# Substitutions in a minibinder against PilT

The starting design is an 87-residue minibinder that rests three helices and their adjoining loops on a largely helical surface of the bacterial twitching motility protein PilT. Every structure and outcome here reflects a computed view of the interface, not a laboratory measurement.

Target sequence: MRLLIDTHVLLWAMSGDKRLSKRAEATMLNADAVFVSAASIWEISIKSALGKLDADVKELVARMADAGFRELPVTAAHAATVRELPDIHRDPFDRMLVAQAITEPLRLLSDDDNVAKCTDLVIRV

Starting binder sequence: QTLKELYEEDPEYPEKAFEAGARQMAALQNGEYPEGFYEDVLLMANEDLFAIFVATFYAYTTKNGNVDYEGMKKKFLELFEKKLKSQ

This is the structural model for those sequences.
């Protein structure tokens, strides 16, 4: 199983946060590959600069590679797919993650109800 | 800090912020985050500006996935100016 994880799952996994469910941990451990979107890095970077998130983005990116996460770049094909998504969820980062999951394809690990409504590819955690 | 305050400090801010956003999109495509990427994030760190950039990016992406950056920039600057008048 090839996974794409959302931004919250990434942050929880990297910090050892207990909000990361046992199901999410087991799913990632058993996966053939776990991808992190460049859109999640962008989201964390912007929110940190706005003071809405306390993260060292440069260190996070370096630690992701050491932890075995694989980065998924944002392609033009991904961006084109965003236009076709239902108007259920307005968060631009989540919309890109859904578009990437559909386009590759990947299963998307998320605890967000609105993300789950956008595609059957979501594994709720 | 409002877009009005940013513009008053630097009338070239809207063009600089657009170019920073375009460089960030290129970096996201390559999966690379050089030092300049984080400097560009700082230029984009305004909720109204960021919203305008993302909306125009999605509107100017074709069905083939190509982005009309020239048209996008023109629309972005138009929306920036409109937002200034509302502040």
């Amino acid at each position: 199983m090839r996974l794409l994880i959302d931004t919250h799952v990434l942050l929880w996994a990297m910090s050892g946060d207990k909000r990361l469910s046992k199901r999410a941990e087991a799913t990632m451990l058993n996966a053939d590959a776990v991808f992190v979107s460049a859109a999640s890095i962008w989201e964390i970077s912007i929110k940190s600069a706005l003071g809405k998130l306390d993260a060292d983005v440069k260190e996070l990116v370096a630690r992701m590679a050491d932890a075995g996460f694989r980065e998924l770049p944002v392609t033009a094909a991904h961006a084109a797919t965003v236009r076709e998504l239902p108007d259920i969820h307005r968060d631009p980062f989540d919309r890109m993650l859904v578009a990437q999951a559909i386009t590759e394809p990947l299963r998307l690990l998320s605890d967000d109800d609105n993300v789950a409504k956008c595609t059957d590819l979501v594994i709720r955690v | 800090q409002t877009l009005k305050e940013l513009y008053e400090e630097d009338p070239e801010y809207p063009e600089k912020a657009f170019e920073a956003g375009a460089r960030q999109m290129a970096a996201l495509q390559n999966g690379e985050y050089p030092e300049g990427f984080y400097e560009d994030v700082l230029l984009m760190a305004n909720e109204d500006l960021f919203a305008i950039f993302v909306a125009t990016f999605y509107a100017y992406t074709t069905k083939n996935g190509n982005v009309d950056y020239e048209g996008m920039k023109k629309k972005f600057l138009e929306l920036f100016e409109k937002k200034l008048k509302s502040q």

Binder residues Gln24, Met25 and Leu28 in helix 2, together with Phe50 and Phe53 in helix 4, gather around target Trp42. Binder helix 3 runs past target Ser45, Ile46, Val57 and Lys58, while the end of helix 4 reaches target Ala79, Val82 and Pro92. Each mutant is made from and compared with the template, meaning the best design so far.

## p.Thr62Val

The substitution p.Thr62Val is predicted to impair binding and is not kept. Binder Thr62 lies in a loop and only grazes target Ala80 and Arg83. Valine has a similar shape without the hydroxyl, yet the mutant cannot be placed reliably on the target. Such faint contacts do not explain the result.

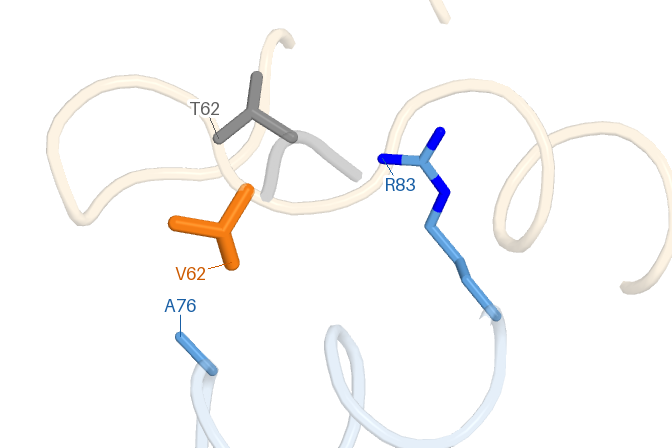
Binder p.Thr62Val overlaid on the template's pose, with the old side chain gray, the new one orange, and target Ala76 and Arg83 blue. The close-ups each come from a single predicted structure, whose polar contacts are dashed; some don't hold up in repeat predictions, and the text doesn't count them.

## p.Tyr33His

With p.Tyr33His, predicted binding is greatly reduced. From a binder loop, Tyr33 lies against target Ile41, Val61 and Glu71 and hydrogen-bonds to that glutamate. The mutant's position is uncertain, but the shorter, more polar histidine probably cannot both cover the nonpolar patch and reach the carboxylate.

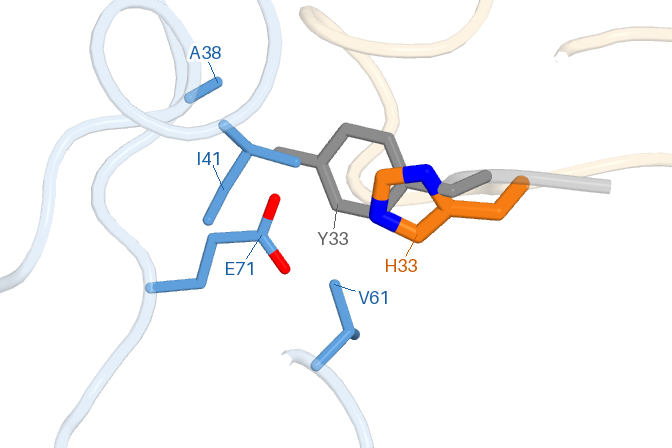
Binder p.Tyr33His with target Ala38, Ile41, Val61 and Glu71.

## p.Tyr58Gln

The p.Tyr58Gln mutant comes out far behind in the prediction. Tyr58, in binder helix 4, contacts target Val82 and Pro92 and hydrogen-bonds to the proline's backbone. Glutamine can also donate a hydrogen bond, but it lacks the broad ring, which may be why no dependable binding mode emerges.

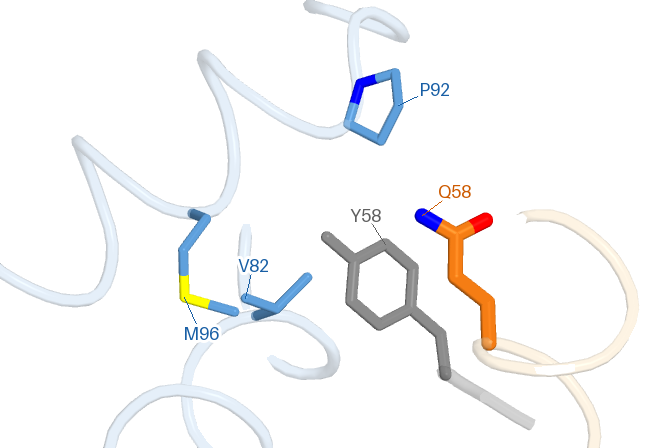
Binder p.Tyr58Gln with target Val82, Pro92 and Met96.

## p.Val41Glu

Introducing p.Val41Glu is predicted to destabilize the complex severely. Val41, in binder helix 3, sits against target Ser45 and Ile46. The mutant has no well-defined placement; a likely cause is the cost of stripping water from a carboxylate beside a hydrophobic side chain.

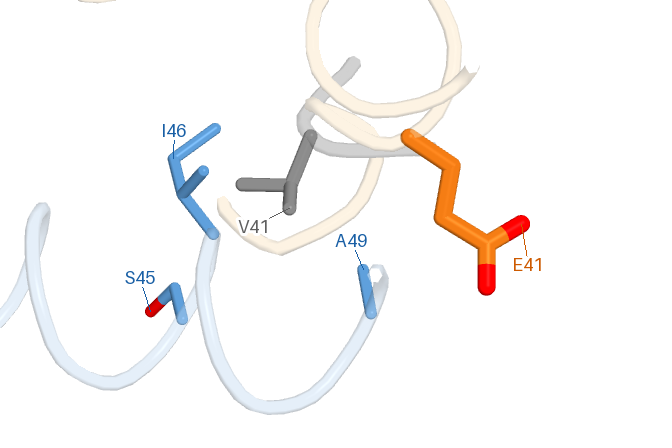
Binder p.Val41Glu overlaid on the template's pose, near target Ser45, Ile46 and Ala49.

## p.Glu47Val

Predicted binding falls sharply with p.Glu47Val. In binder helix 4, Glu47 leans on target Leu50 and forms a salt bridge with target Lys52. Valine is short and uncharged, so loss of that ion pair plausibly contributes, although the new contacts cannot be assigned.

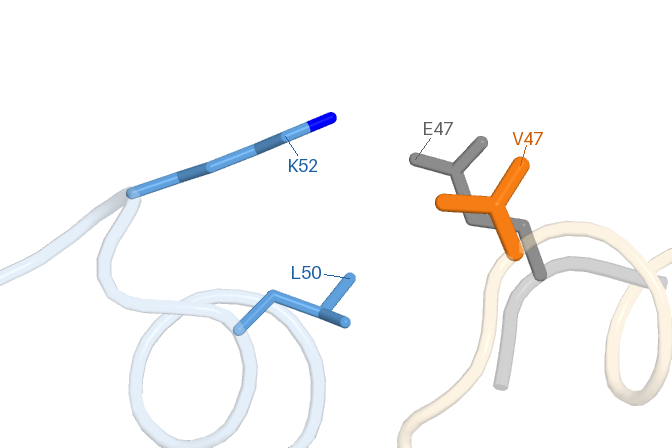
Binder p.Glu47Val with target Leu50 and Lys52.

## p.Leu28Phe

The substitution p.Leu28Phe is predicted to impair binding strongly. Leu28, in binder helix 2, nestles among target Ala38, Trp42 and Val74 and shares a backbone-to-backbone hydrogen bond with that valine. The mutant finds no reliable arrangement. Phenylalanine is still hydrophobic, which suggests that its bulky, rigid ring is the problem.

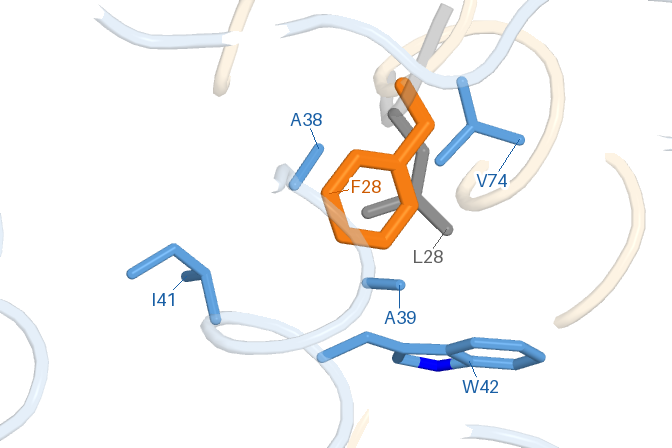
Binder p.Leu28Phe overlaid on the template's pose, among target Ala38, Ile41, Trp42 and Val74.

## p.Tyr38Glu + p.Glu47Ser

The pair p.Tyr38Glu + p.Glu47Ser trails the template by a wide margin in the prediction. Tyr38, in binder helix 3, lies along target Val57 and Lys58, and glutamate replaces its ring with a charge. Serine at binder position 47 cannot keep the salt bridge to target Lys52. Either loss could account for the poorly defined complex.

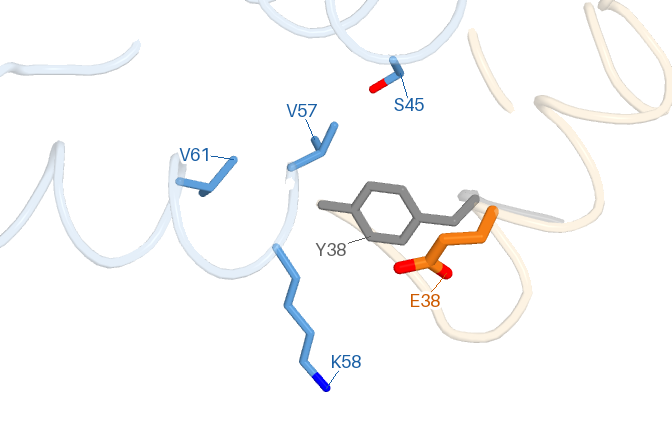
Binder p.Tyr38Glu with target Ser45, Val57, Lys58 and Val61.

## p.Leu28Met

With p.Leu28Met, predicted binding is reduced. Binder Leu28 fits against target Ala38, Trp42 and Val74, whereas methionine's contacts remain uncertain. The penalty is smaller than for phenylalanine, perhaps because a flexible chain adapts better than a ring while still missing leucine's branched shape.

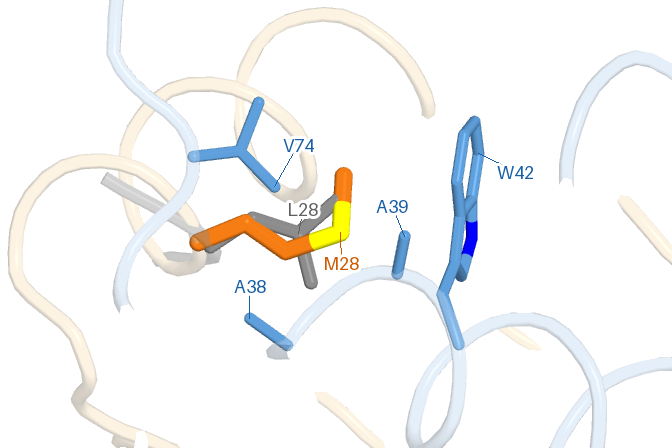
Binder p.Leu28Met with target Ala38, Ala39, Trp42 and Val74.

## p.Glu47Arg + p.Thr61Glu

Together, p.Glu47Arg + p.Thr61Glu are predicted to destabilize the complex greatly. Arginine reverses the charge that pairs with target Lys52. Binder Thr61, in a loop, touches target Ala79 and Ala80 and makes a backbone hydrogen bond to target Arg83. With no trustworthy placement, charge repulsion and a glutamate ill suited to the alanine surface both remain possible causes.

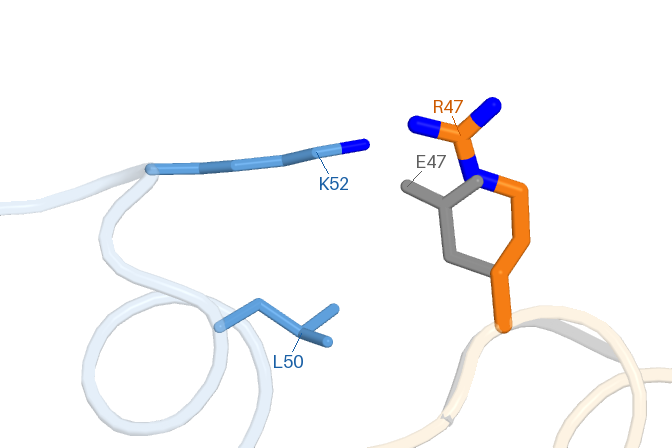
Binder p.Glu47Arg overlaid on the template's pose, beside target Leu50 and Lys52.

## p.Leu28Val + p.Ala45Tyr

Predicted binding is much reduced for p.Leu28Val + p.Ala45Tyr. Valine may be too short to fill leucine's place among target Ala38, Trp42 and Val74. Tyrosine may be too large where binder Ala45, in a loop, meets target Ala49. The mutant's geometry is unresolved, and the two effects cannot be separated.

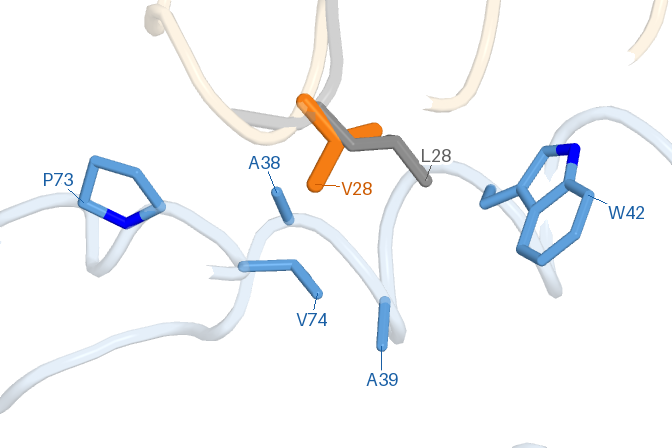
Binder p.Leu28Val overlaid on the template's pose, with target Ala38, Trp42, Pro73 and Val74.

## p.Tyr38Asp

The p.Tyr38Asp mutant falls far behind in the prediction. Aspartate might seem a good partner for target Lys58, but no convincing complex forms in the model. Binder Tyr38 probably matters for the surface it lays over target Val57 and Lys58, which a short acid cannot supply.

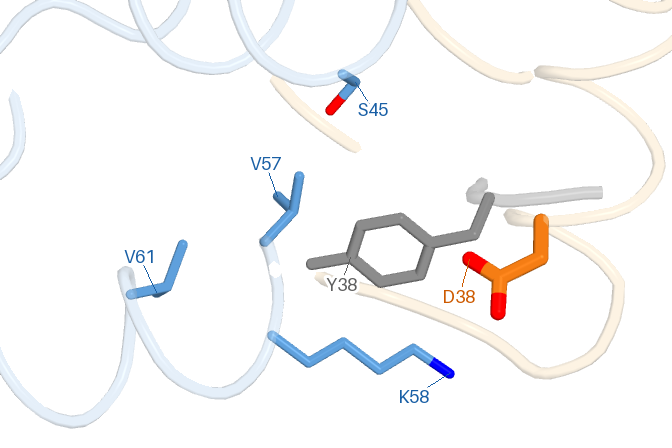
Binder p.Tyr38Asp with target Ser45, Val57, Lys58 and Val61.

## p.Gly31Lys + p.Met44Ala

Combining p.Gly31Lys + p.Met44Ala is predicted to impair binding severely. Binder Gly31, in a loop, only brushes target Glu71 and Pro73, and Met44 in binder helix 3 hardly reaches target Ile46. These contacts do not explain why the mutant lacks a clear position. One possibility is that the binder's own shape depends on glycine's backbone freedom or methionine's bulk.

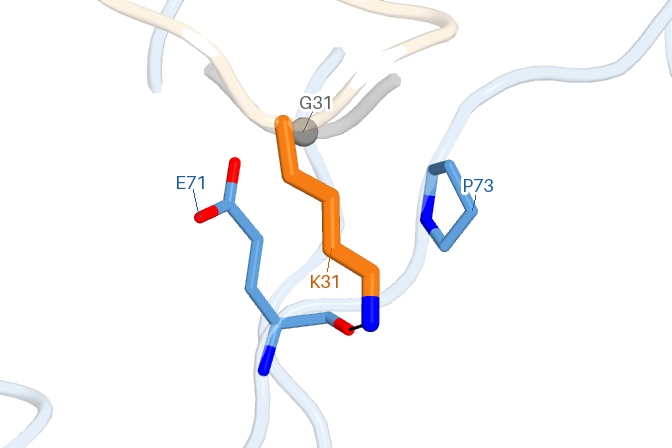
Binder p.Gly31Lys with target Glu71 and Pro73.

## p.Leu28Phe + p.Tyr38Ala

With p.Leu28Phe + p.Tyr38Ala, predicted binding drops steeply, so the starting design remains the template. Phenylalanine beside target Trp42 and Val74 is already strongly unfavorable alone, and alanine removes the ring that covers target Val57 and Lys58. The new interface is uncertain, and alanine's share of the loss is unknown.

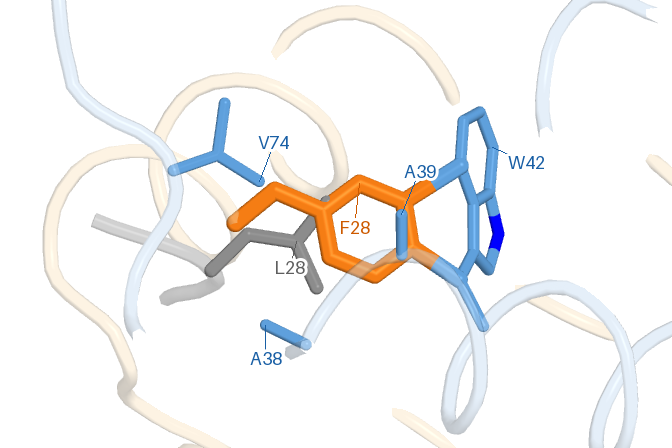
Binder p.Leu28Phe with target Ala38, Ala39, Trp42 and Val74.

## p.Phe50Met

The substitution p.Phe50Met is predicted to stabilize the complex greatly, and this mutant becomes the template. In binder helix 4, Phe50 contacts target Trp42, Ile46 and Phe93; methionine keeps the tryptophan and isoleucine contacts. Elsewhere, binder Phe37 now meets target Trp42, binder Tyr58 reaches target Met96, and binder Thr61 touches target Ala76. These scattered gains suggest that a slimmer, flexible side chain lets the whole binder settle more closely.

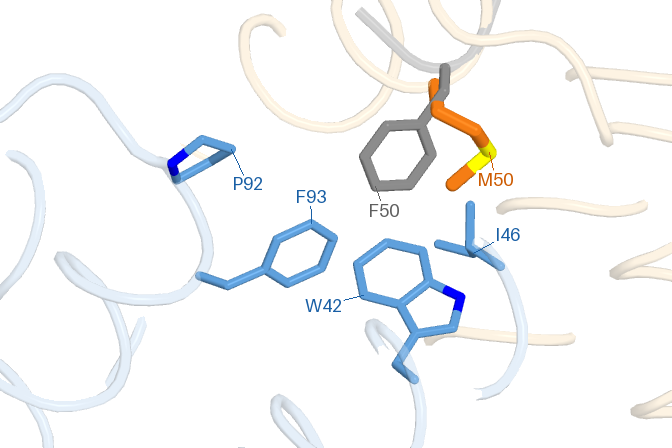
Binder p.Phe50Met with target Trp42, Ile46, Pro92 and Phe93.

## p.Val54Met + p.Phe57Tyr

Adding p.Val54Met + p.Phe57Tyr improves predicted binding by a large margin, and both join Met50 in the template. Both lie in binder helix 4. Binder Val54 contacts target Trp42 and Pro92, and the longer methionine also reaches target Phe93. Tyrosine keeps the old ring's contact with target Ala79.

Binder Met50 now touches target Phe93 too, and binder Lys63 gains a salt bridge with target Glu84. Fuller coverage of the hydrophobic patch is a plausible explanation, but neither substitution is tested alone.

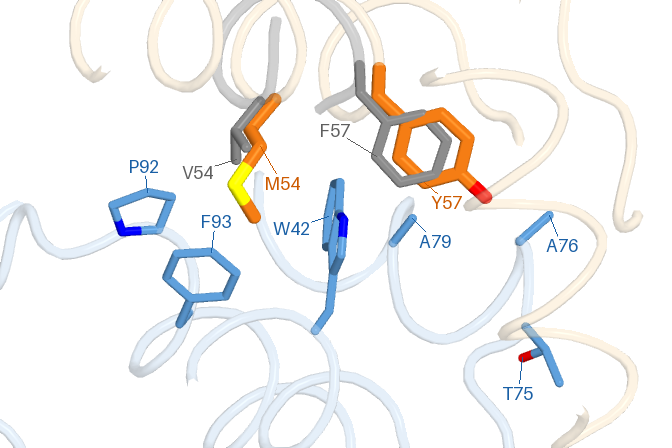
Binder p.Val54Met + p.Phe57Tyr with target Trp42, Ala76, Ala79, Pro92 and Phe93.

## p.Tyr38Glu

On this template, p.Tyr38Glu comes out far behind in the prediction and is not kept. Binder Tyr38 rests on target Val57 and Lys58, whereas glutamate holds no consistent target contact. Binder Met54 also loses target Phe93, and the bridge from binder Lys63 to target Glu84 disappears. The ring therefore appears to help seat distant parts of the interface.

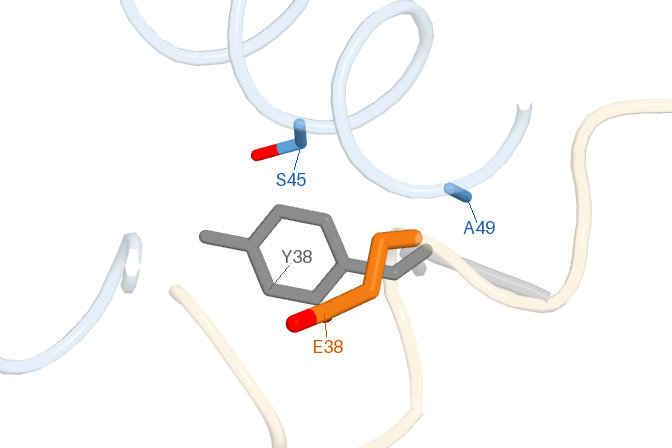
Binder p.Tyr38Glu, with the template overlaid on the mutant's pose, near target Ser45 and Ala49.

## The final design: p.Phe50Met + p.Val54Met + p.Phe57Tyr

The best design of the series carries p.Phe50Met + p.Val54Met + p.Phe57Tyr. It comes out far ahead of the start in the prediction, with a confidently modelled interface.

Final binder sequence: QTLKELYEEDPEYPEKAFEAGARQMAALQNGEYPEGFYEDVLLMANEDLMAIFMATYYAYTTKNGNVDYEGMKKKFLELFEKKLKSQ

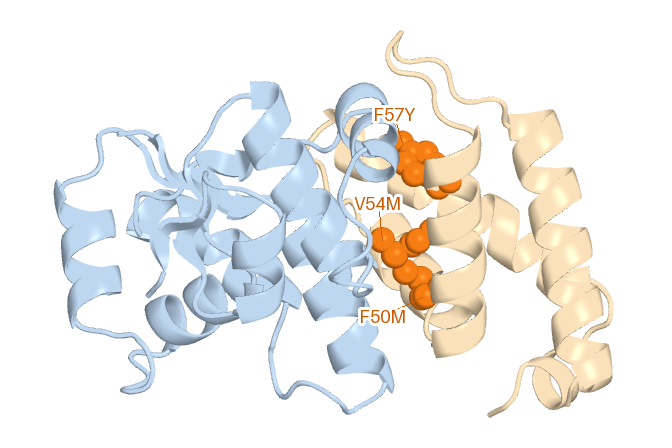
The whole final complex, with the target pale blue, the binder pale orange, and the side chains of p.Phe50Met + p.Val54Met + p.Phe57Tyr as orange spheres.

## What PilT wants from a binder

The predictions favor a closely fitted hydrophobic center around target Trp42, Ile46 and Phe93. Binder position 28 prefers leucine to phenylalanine or methionine, while position 50 prefers methionine to phenylalanine, so shape seems to matter alongside hydrophobicity. Binder Met54 and Tyr57 are favored as a pair.

Around this center, the predictions favor tyrosines at binder positions 33, 38 and 58. All supply ring surface, and those at 33 and 58 add hydrogen bonds. Binder position 41 suits a small nonpolar side chain, and position 47 a glutamate facing target Lys52. Modelled salt bridges also join binder Glu35 to target Lys58 and binder Lys63 to target Glu84, though neither is probed directly.

The predictions disfavor acids at binder positions 38 and 41, smaller polar replacements for those tyrosines, and loss of the negative charge at position 47. Even binder residues with little target contact, such as Thr62, should not be assumed free to change.